Side-chain swaps in a minibinder against GspF

Target, the general secretion pathway protein GspF from Gammaproteobacteria (possibly a single domain of it): MYSVQPKTAEEYVRLVEQALIEIDELRACFEFDMEDAGGQLGYLEPLEQGLKELRASMADGSYHFENRDLAFMEIANKYKSQLPFAHLLAVINHTHRNGLAVDEA

Starting binder, 88 residues: NEEDVEVTEEENEEYKVIFERLLPKLVKVAKIVLANDDEEFKILRELARRQLRIAYRLYENEELNWLVKVRKLVIIYRMIVRIYEQIQ

Co-folded model of the target and the binder:
Amino acid sequence: MYSVQPKTAEEYVRLVEQALIEIDELRACFEFDMEDAGGQLGYLEPLEQGLKELRASMADGSYHFENRDLAFMEIANKYKSQLPFAHLLAVINHTHRNGLAVDEA
Amino acid sequence: NEEDVEVTEEENEEYKVIFERLLPKLVKVAKIVLANDDEEFKILRELARRQLRIAYRLYENEELNWLVKVRKLVIIYRMIVRIYEQIQ
């Protein structure tokens, strides 16, 4: 499993960047099937846009943790049964709601 | 375009060997995924089955060089591993 609760802001940003990679690779997998291009993946556009907005807010310093779901989680939950990386999105949202993980003492 | 990448004949054979080493690893993980019978993961299993079919089609394809085939196979392999991790 490569979706571990982040302890630093840098680790958290990397999870968001990984989610964007996962979207690109899911699209690529459907494009490899020459019989059926991935028109059924339209929901990935608003999911991807939400992740890009999150990444941008982290980069420009406007991001803050908040105890409510990220906006794109509505889409993520609706399509959870077909997302190979649903756990990663759940980790990102859990971190949004709860803040960065702390070391065990 | 990635499909326009040229390789020497020697490099092409080297990538064929890499493909032939990776494919059994992919198949092993895919079989574990496909053996899961939990109804909750039916769509993810179908995705894995589709990806496995594509992997075999890549092996048999005569238009692409083996470098391109390996690049595609690695992405397919990662996808199947992600599905595996979702279903445990």

The site on the target combined a helical face, with acidic E22 and E25 beside hydrophobic L26, C29, F30 and F32, and several loops: M1 and Y2, the acidic D33 to D36 stretch, and the segment from S81 into A86 and H87. The binder met it with helices 2 and 3. Nothing here was measured; all structures and effects were predicted. Each mutant was compared with the best design up to that point, called the working design.

1. L44S with R82K was expected to weaken binding greatly. Binder L44 had rested on target Q82 and P84, while R82 lay against P84 and formed a salt bridge with E22. Serine offers little hydrophobic surface and lysine has fewer hydrogen-bond donors than arginine, but no reliable pose emerged to show which mattered.

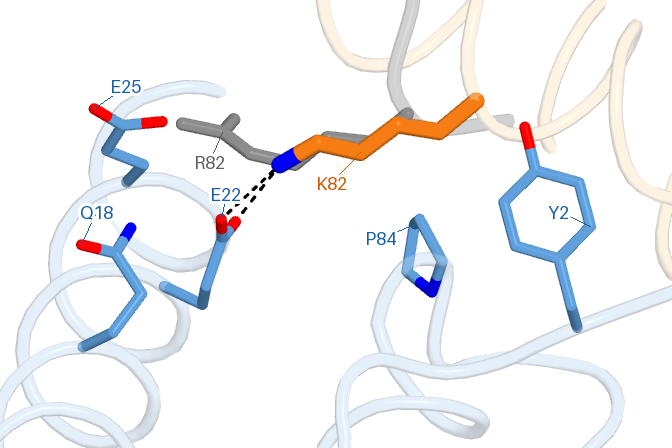
R82K near target E22 and P84, with the old side chain gray, the new one orange and target residues blue. Each close-up shows one of several predicted models, with close polar atoms joined by dashes; the text counts only contacts that most of the models share.

2. Introduced into helix 2, I54T gave a better predicted affinity. Isoleucine had touched target F32 and D33, whereas threonine touched only F32, and binder R50 traded its salt bridge with D36 for one with E35. A smaller, more polar residue may suit the edge of this acidic loop. This became the working design.

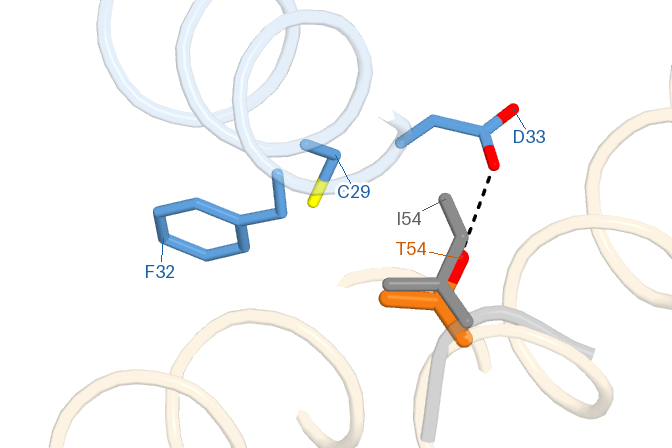
I54T with target C29, F32 and D33.

3. With Q86E applied, binding was presumably maintained. Glutamine had touched target A86 and hydrogen-bonded to the H87 backbone. Glutamate spread along P84 to H87 and added a backbone bond to A86, but the R50 bridge to target E35 and binder I83's contact with P84 disappeared, perhaps cancelling the gain. The swap was not kept.

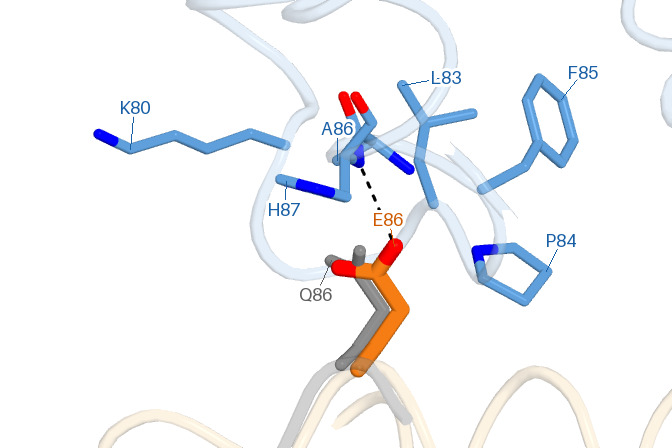
Q86E beside target P84 to H87.

4. When L44I and Q86L were made together, modelled recognition of the target deteriorated sharply. I44 still reached target Q82 and P84, but L86 only grazed the loop and could not hydrogen-bond to H87. Either that loss or the different branching at 44 could have been responsible.

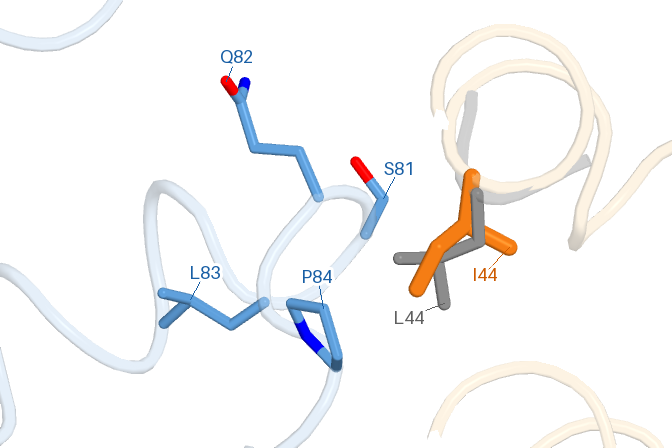
L44I against target S81 to P84.

5. K72R with Q86E was expected to improve binding. R72 lay on target F32 as lysine had, and E86 again bonded to the A86 and H87 backbone. Since Q86E alone had been neutral, the gain probably came from K72R or the combination; arginine's flat guanidinium group can stack well on an aromatic ring. Both swaps joined the working design.

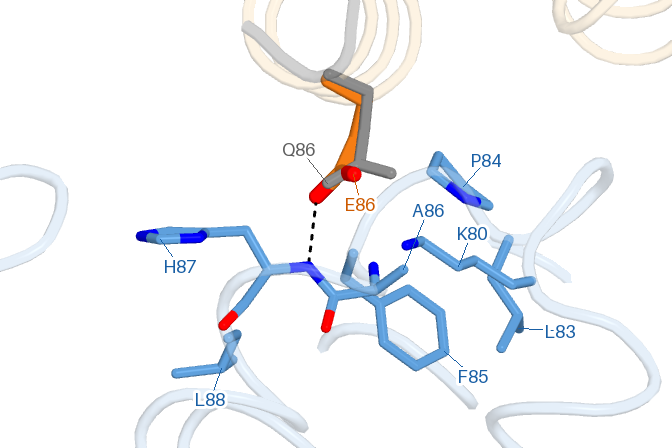
Q86E beside target P84 to L88.

6. I43E, in helix 2, left the predicted affinity badly compromised. Isoleucine had packed against target Q82. Glutamate kept that contact and hydrogen-bonded to S81, but binder R82 lost target P84, and E86 lost F85 and its bond to A86. One new hydrogen bond apparently could not pay for putting a charge at this hydrophobic position.

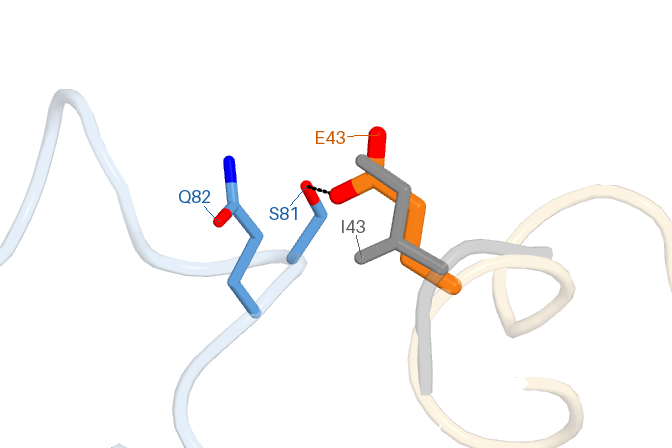
I43E with target S81 and Q82.

7. With I43R and E86R applied, binding was presumably much reduced. The swaps replaced the isoleucine on target Q82 and the glutamate bonded to A86 and H87, and the mutant could not be placed with confidence. Position 43 may dislike either charge, though this pair did not isolate it.

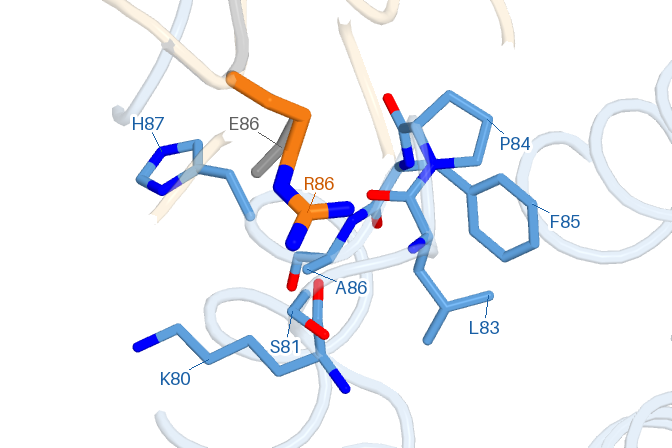
E86R laid onto the earlier design's pose, near target P84 to H87.

8. Once R21E and M79V were made, computed recognition improved. Binder position 21, in helix 1, had no lasting target contact either way. Methionine at 79 had touched target L26 and C29, and valine sat on E25 and C29. A compact side chain may fit this helical face better, but an indirect effect of R21E remained possible. Both were carried forward.

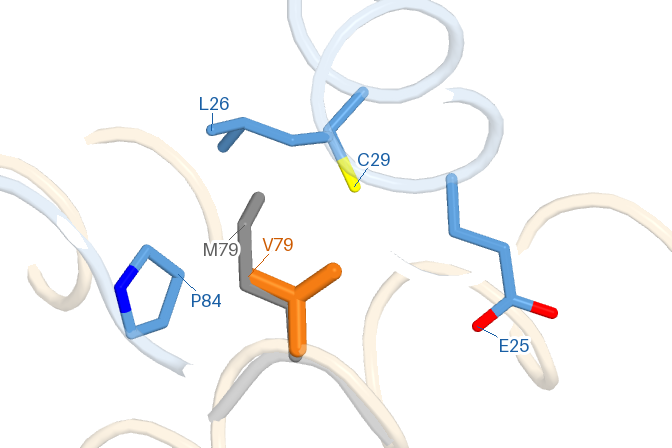
M79V facing target E25, L26 and C29.

9. R82N was expected to weaken binding. Arginine had formed a salt bridge with target E22, hydrogen-bonded to Y2 and leaned on P84. Asparagine touched M1 and P84 but lost Y2 and made only a hydrogen bond to E22, suggesting that both reach and charge mattered here.

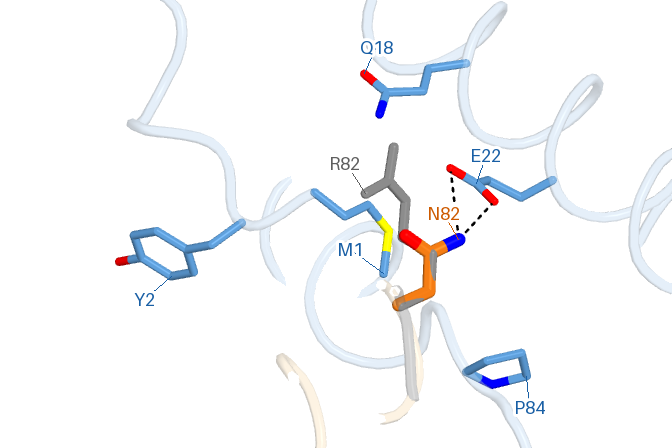
R82N among target M1, Y2, E22 and P84.

10. Introduced on its own, E86R gave a predicted affinity that was roughly conserved. Glutamate's bonds to the target A86 and H87 backbone gave way to arginine's bonds to the K80 and L83 backbone. The loop offers both NH groups and carbonyls, which likely let either charge find partners. This also pointed to I43R as the trouble in mutant 7. E86 stayed.

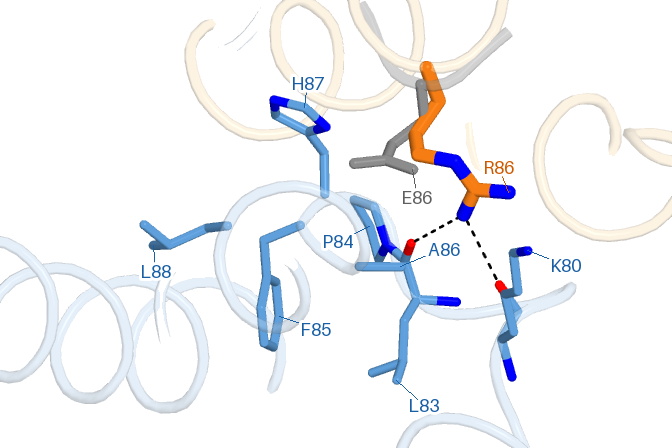
E86R beside target K80 and L83 to L88.

11. With E40D and R78S applied, binding was presumably reduced. Binder E40, in a loop, had only brushed target S81, and aspartate made no steady contact. At 78, a salt bridge to target E25 became a serine hydrogen bond. That looked like the more direct loss, but the swaps were not separated.

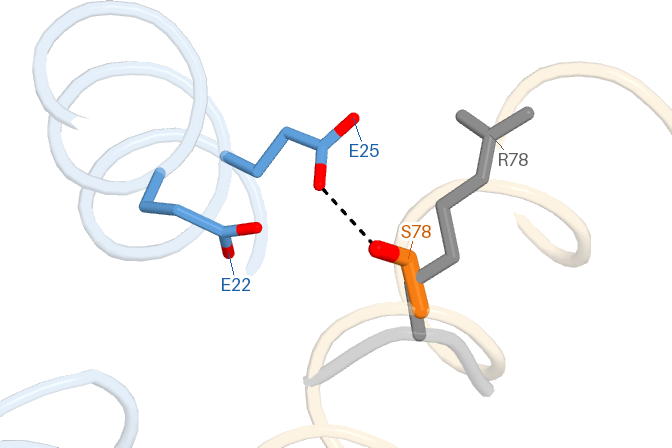
R78S near target E22 and E25.

12. When L44M and R53L were made, predicted recognition deteriorated. Methionine kept leucine's contacts with target Q82, L83 and P84 and added S81, while neither residue at 53 held the target steadily. Nearby, binder L47, R50 and R57 lost packing on L26, D33 and E35 respectively, so helix 2 may have been seated less well.

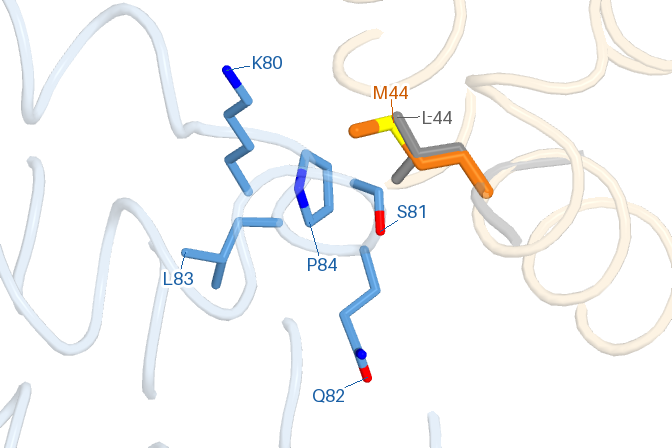
L44M against target S81 to P84.

13. R72I with I76L was expected to weaken binding severely. Both original residues had packed on target F32. I72 still did, without a guanidinium group to stack, and L76 moved over to C29. Poorer cover of the F32 ring was a plausible cause, with either swap contributing.

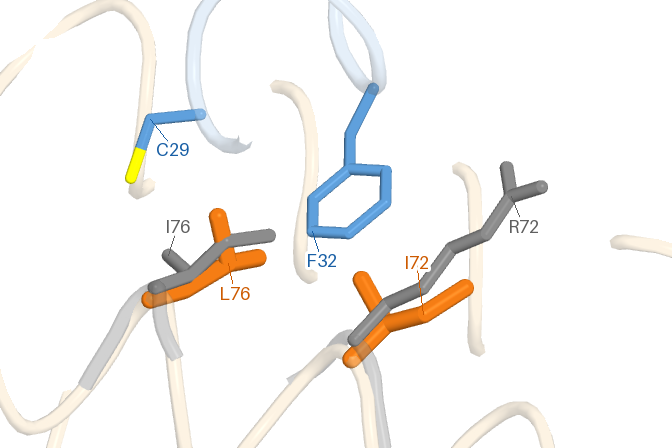
R72I and I76L with target C29 and F32.

14. Introduced together, R78H and E86A left the modelled affinity about the same. Histidine replaced the salt bridge to target E25 with a hydrogen bond and packing. Alanine gave up the backbone bonds and hardly reached P84, while binder V79 gained L26 and I83 gained P84. Neither the bridge nor those bonds seemed indispensable. The working design stood.

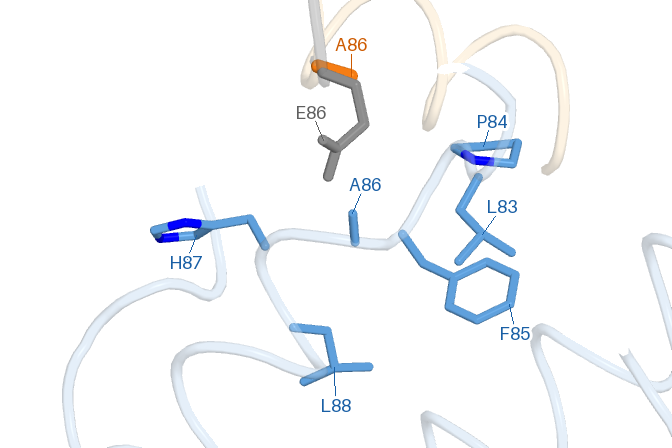
E86A beside target P84 to H87.

15. With N61A and E86R applied, binding was presumably unchanged. Binder N61, in a loop, had only skimmed target M34, so alanine had little to lose, and R86 again bonded to the K80 and L83 backbone. Neither swap was kept.

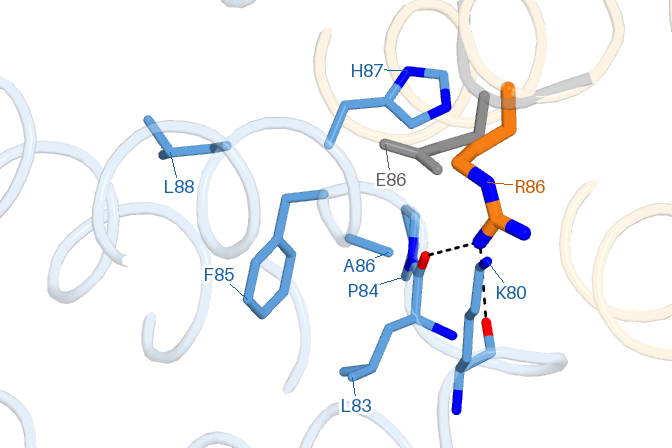
E86R with target K80, L83 and P84 to H87.

16. After V79I and E86D were made, computed recognition deteriorated markedly. I79 touched target E25 and C29 just as valine had, while the shorter D86 lost both backbone bonds. Alanine had lost them too without evident harm, so the cause may have been an unpartnered charge near the loop, crowding at 79, or both.

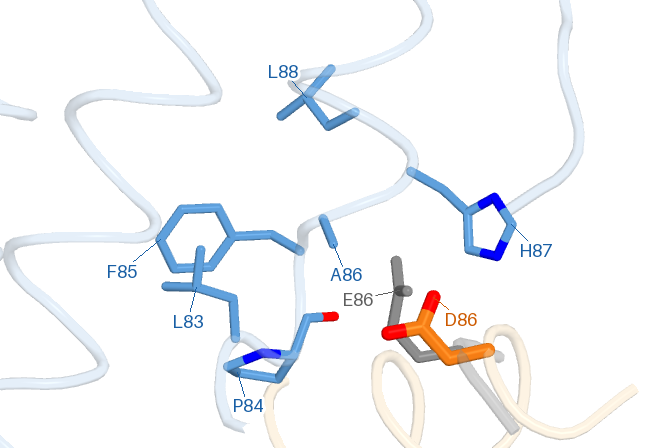
E86D beside target L83 to H87.

17. R50Y with I75V was expected to weaken binding drastically. R50 had lain on target F30 and formed a salt bridge with D33, and I75 had covered E25 and F32. Tyrosine cannot make that bridge and valine offers less surface, but without a trustworthy pose the blame could not be divided.

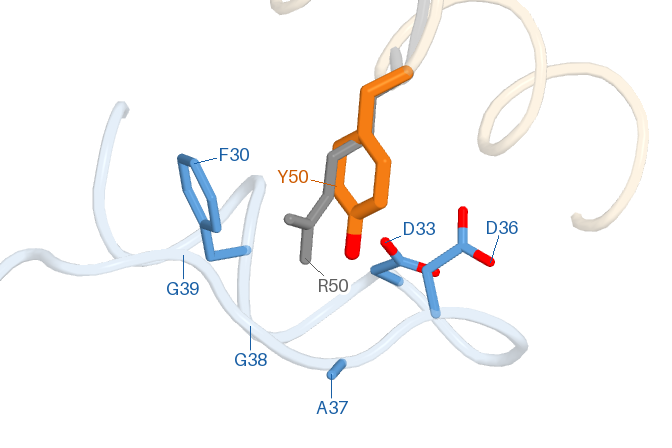
R50Y laid onto the earlier design's pose, near target F30, D33 and D36.

18. R72A compromised the predicted affinity. Alanine still touched target F32, and binder R53 picked up a salt bridge with E35, but a methyl group covers far less of a ring than arginine does. This supported the reading of mutants 5 and 13.

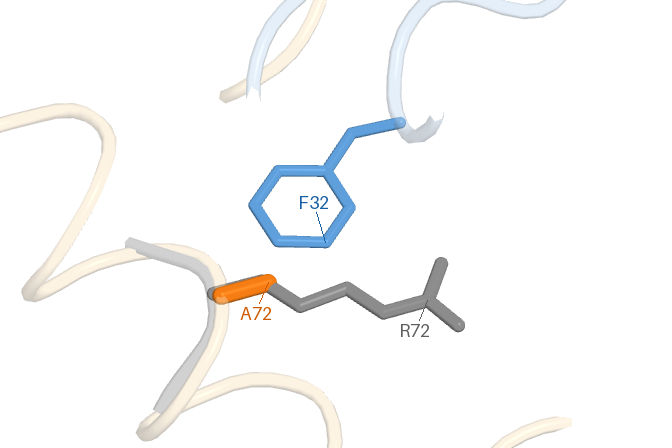
R72A with target F32.

The best design overall was mutant 8, carrying R21E, I54T, K72R, M79V and Q86E. It had a confidently modelled interface and was predicted to bind far better than the start.

Final sequence: NEEDVEVTEEENEEYKVIFEELLPKLVKVAKIVLANDDEEFKILRELARRQLRTAYRLYENEELNWLVKVRRLVIIYRVIVRIYEEIQ

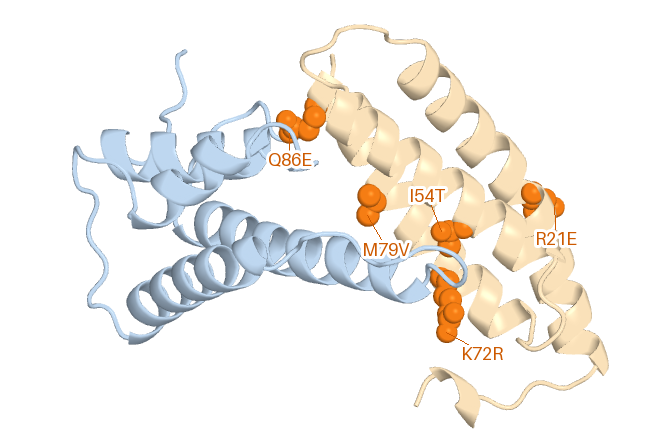
The final complex, with the target pale blue, the binder pale orange and the changed side chains as orange spheres.

For this target, the predictions favored a hydrophobic center bordered by arginines. On the binder, that meant I43 and L44 against the S81 to P84 loop, L47 on L26, F30 and P84, and compact V79 on E25 and C29. Target F32 was best surrounded by T54, R72, I75 and I76. R82 paired with target E22 and R50 with D33, while position 78 accepted arginine or histidine opposite E25. Position 86 was permissive, taking glutamate, glutamine, arginine or alanine.

The clearest things to avoid were a charge at 43 and short side chains at 72 or 82. Replacing L44, R50, I75 or I76, or placing serine at 78, isoleucine at 79, or leucine or aspartate at 86, also went with weaker predicted binding, though only in paired swaps, so those cautions are less certain.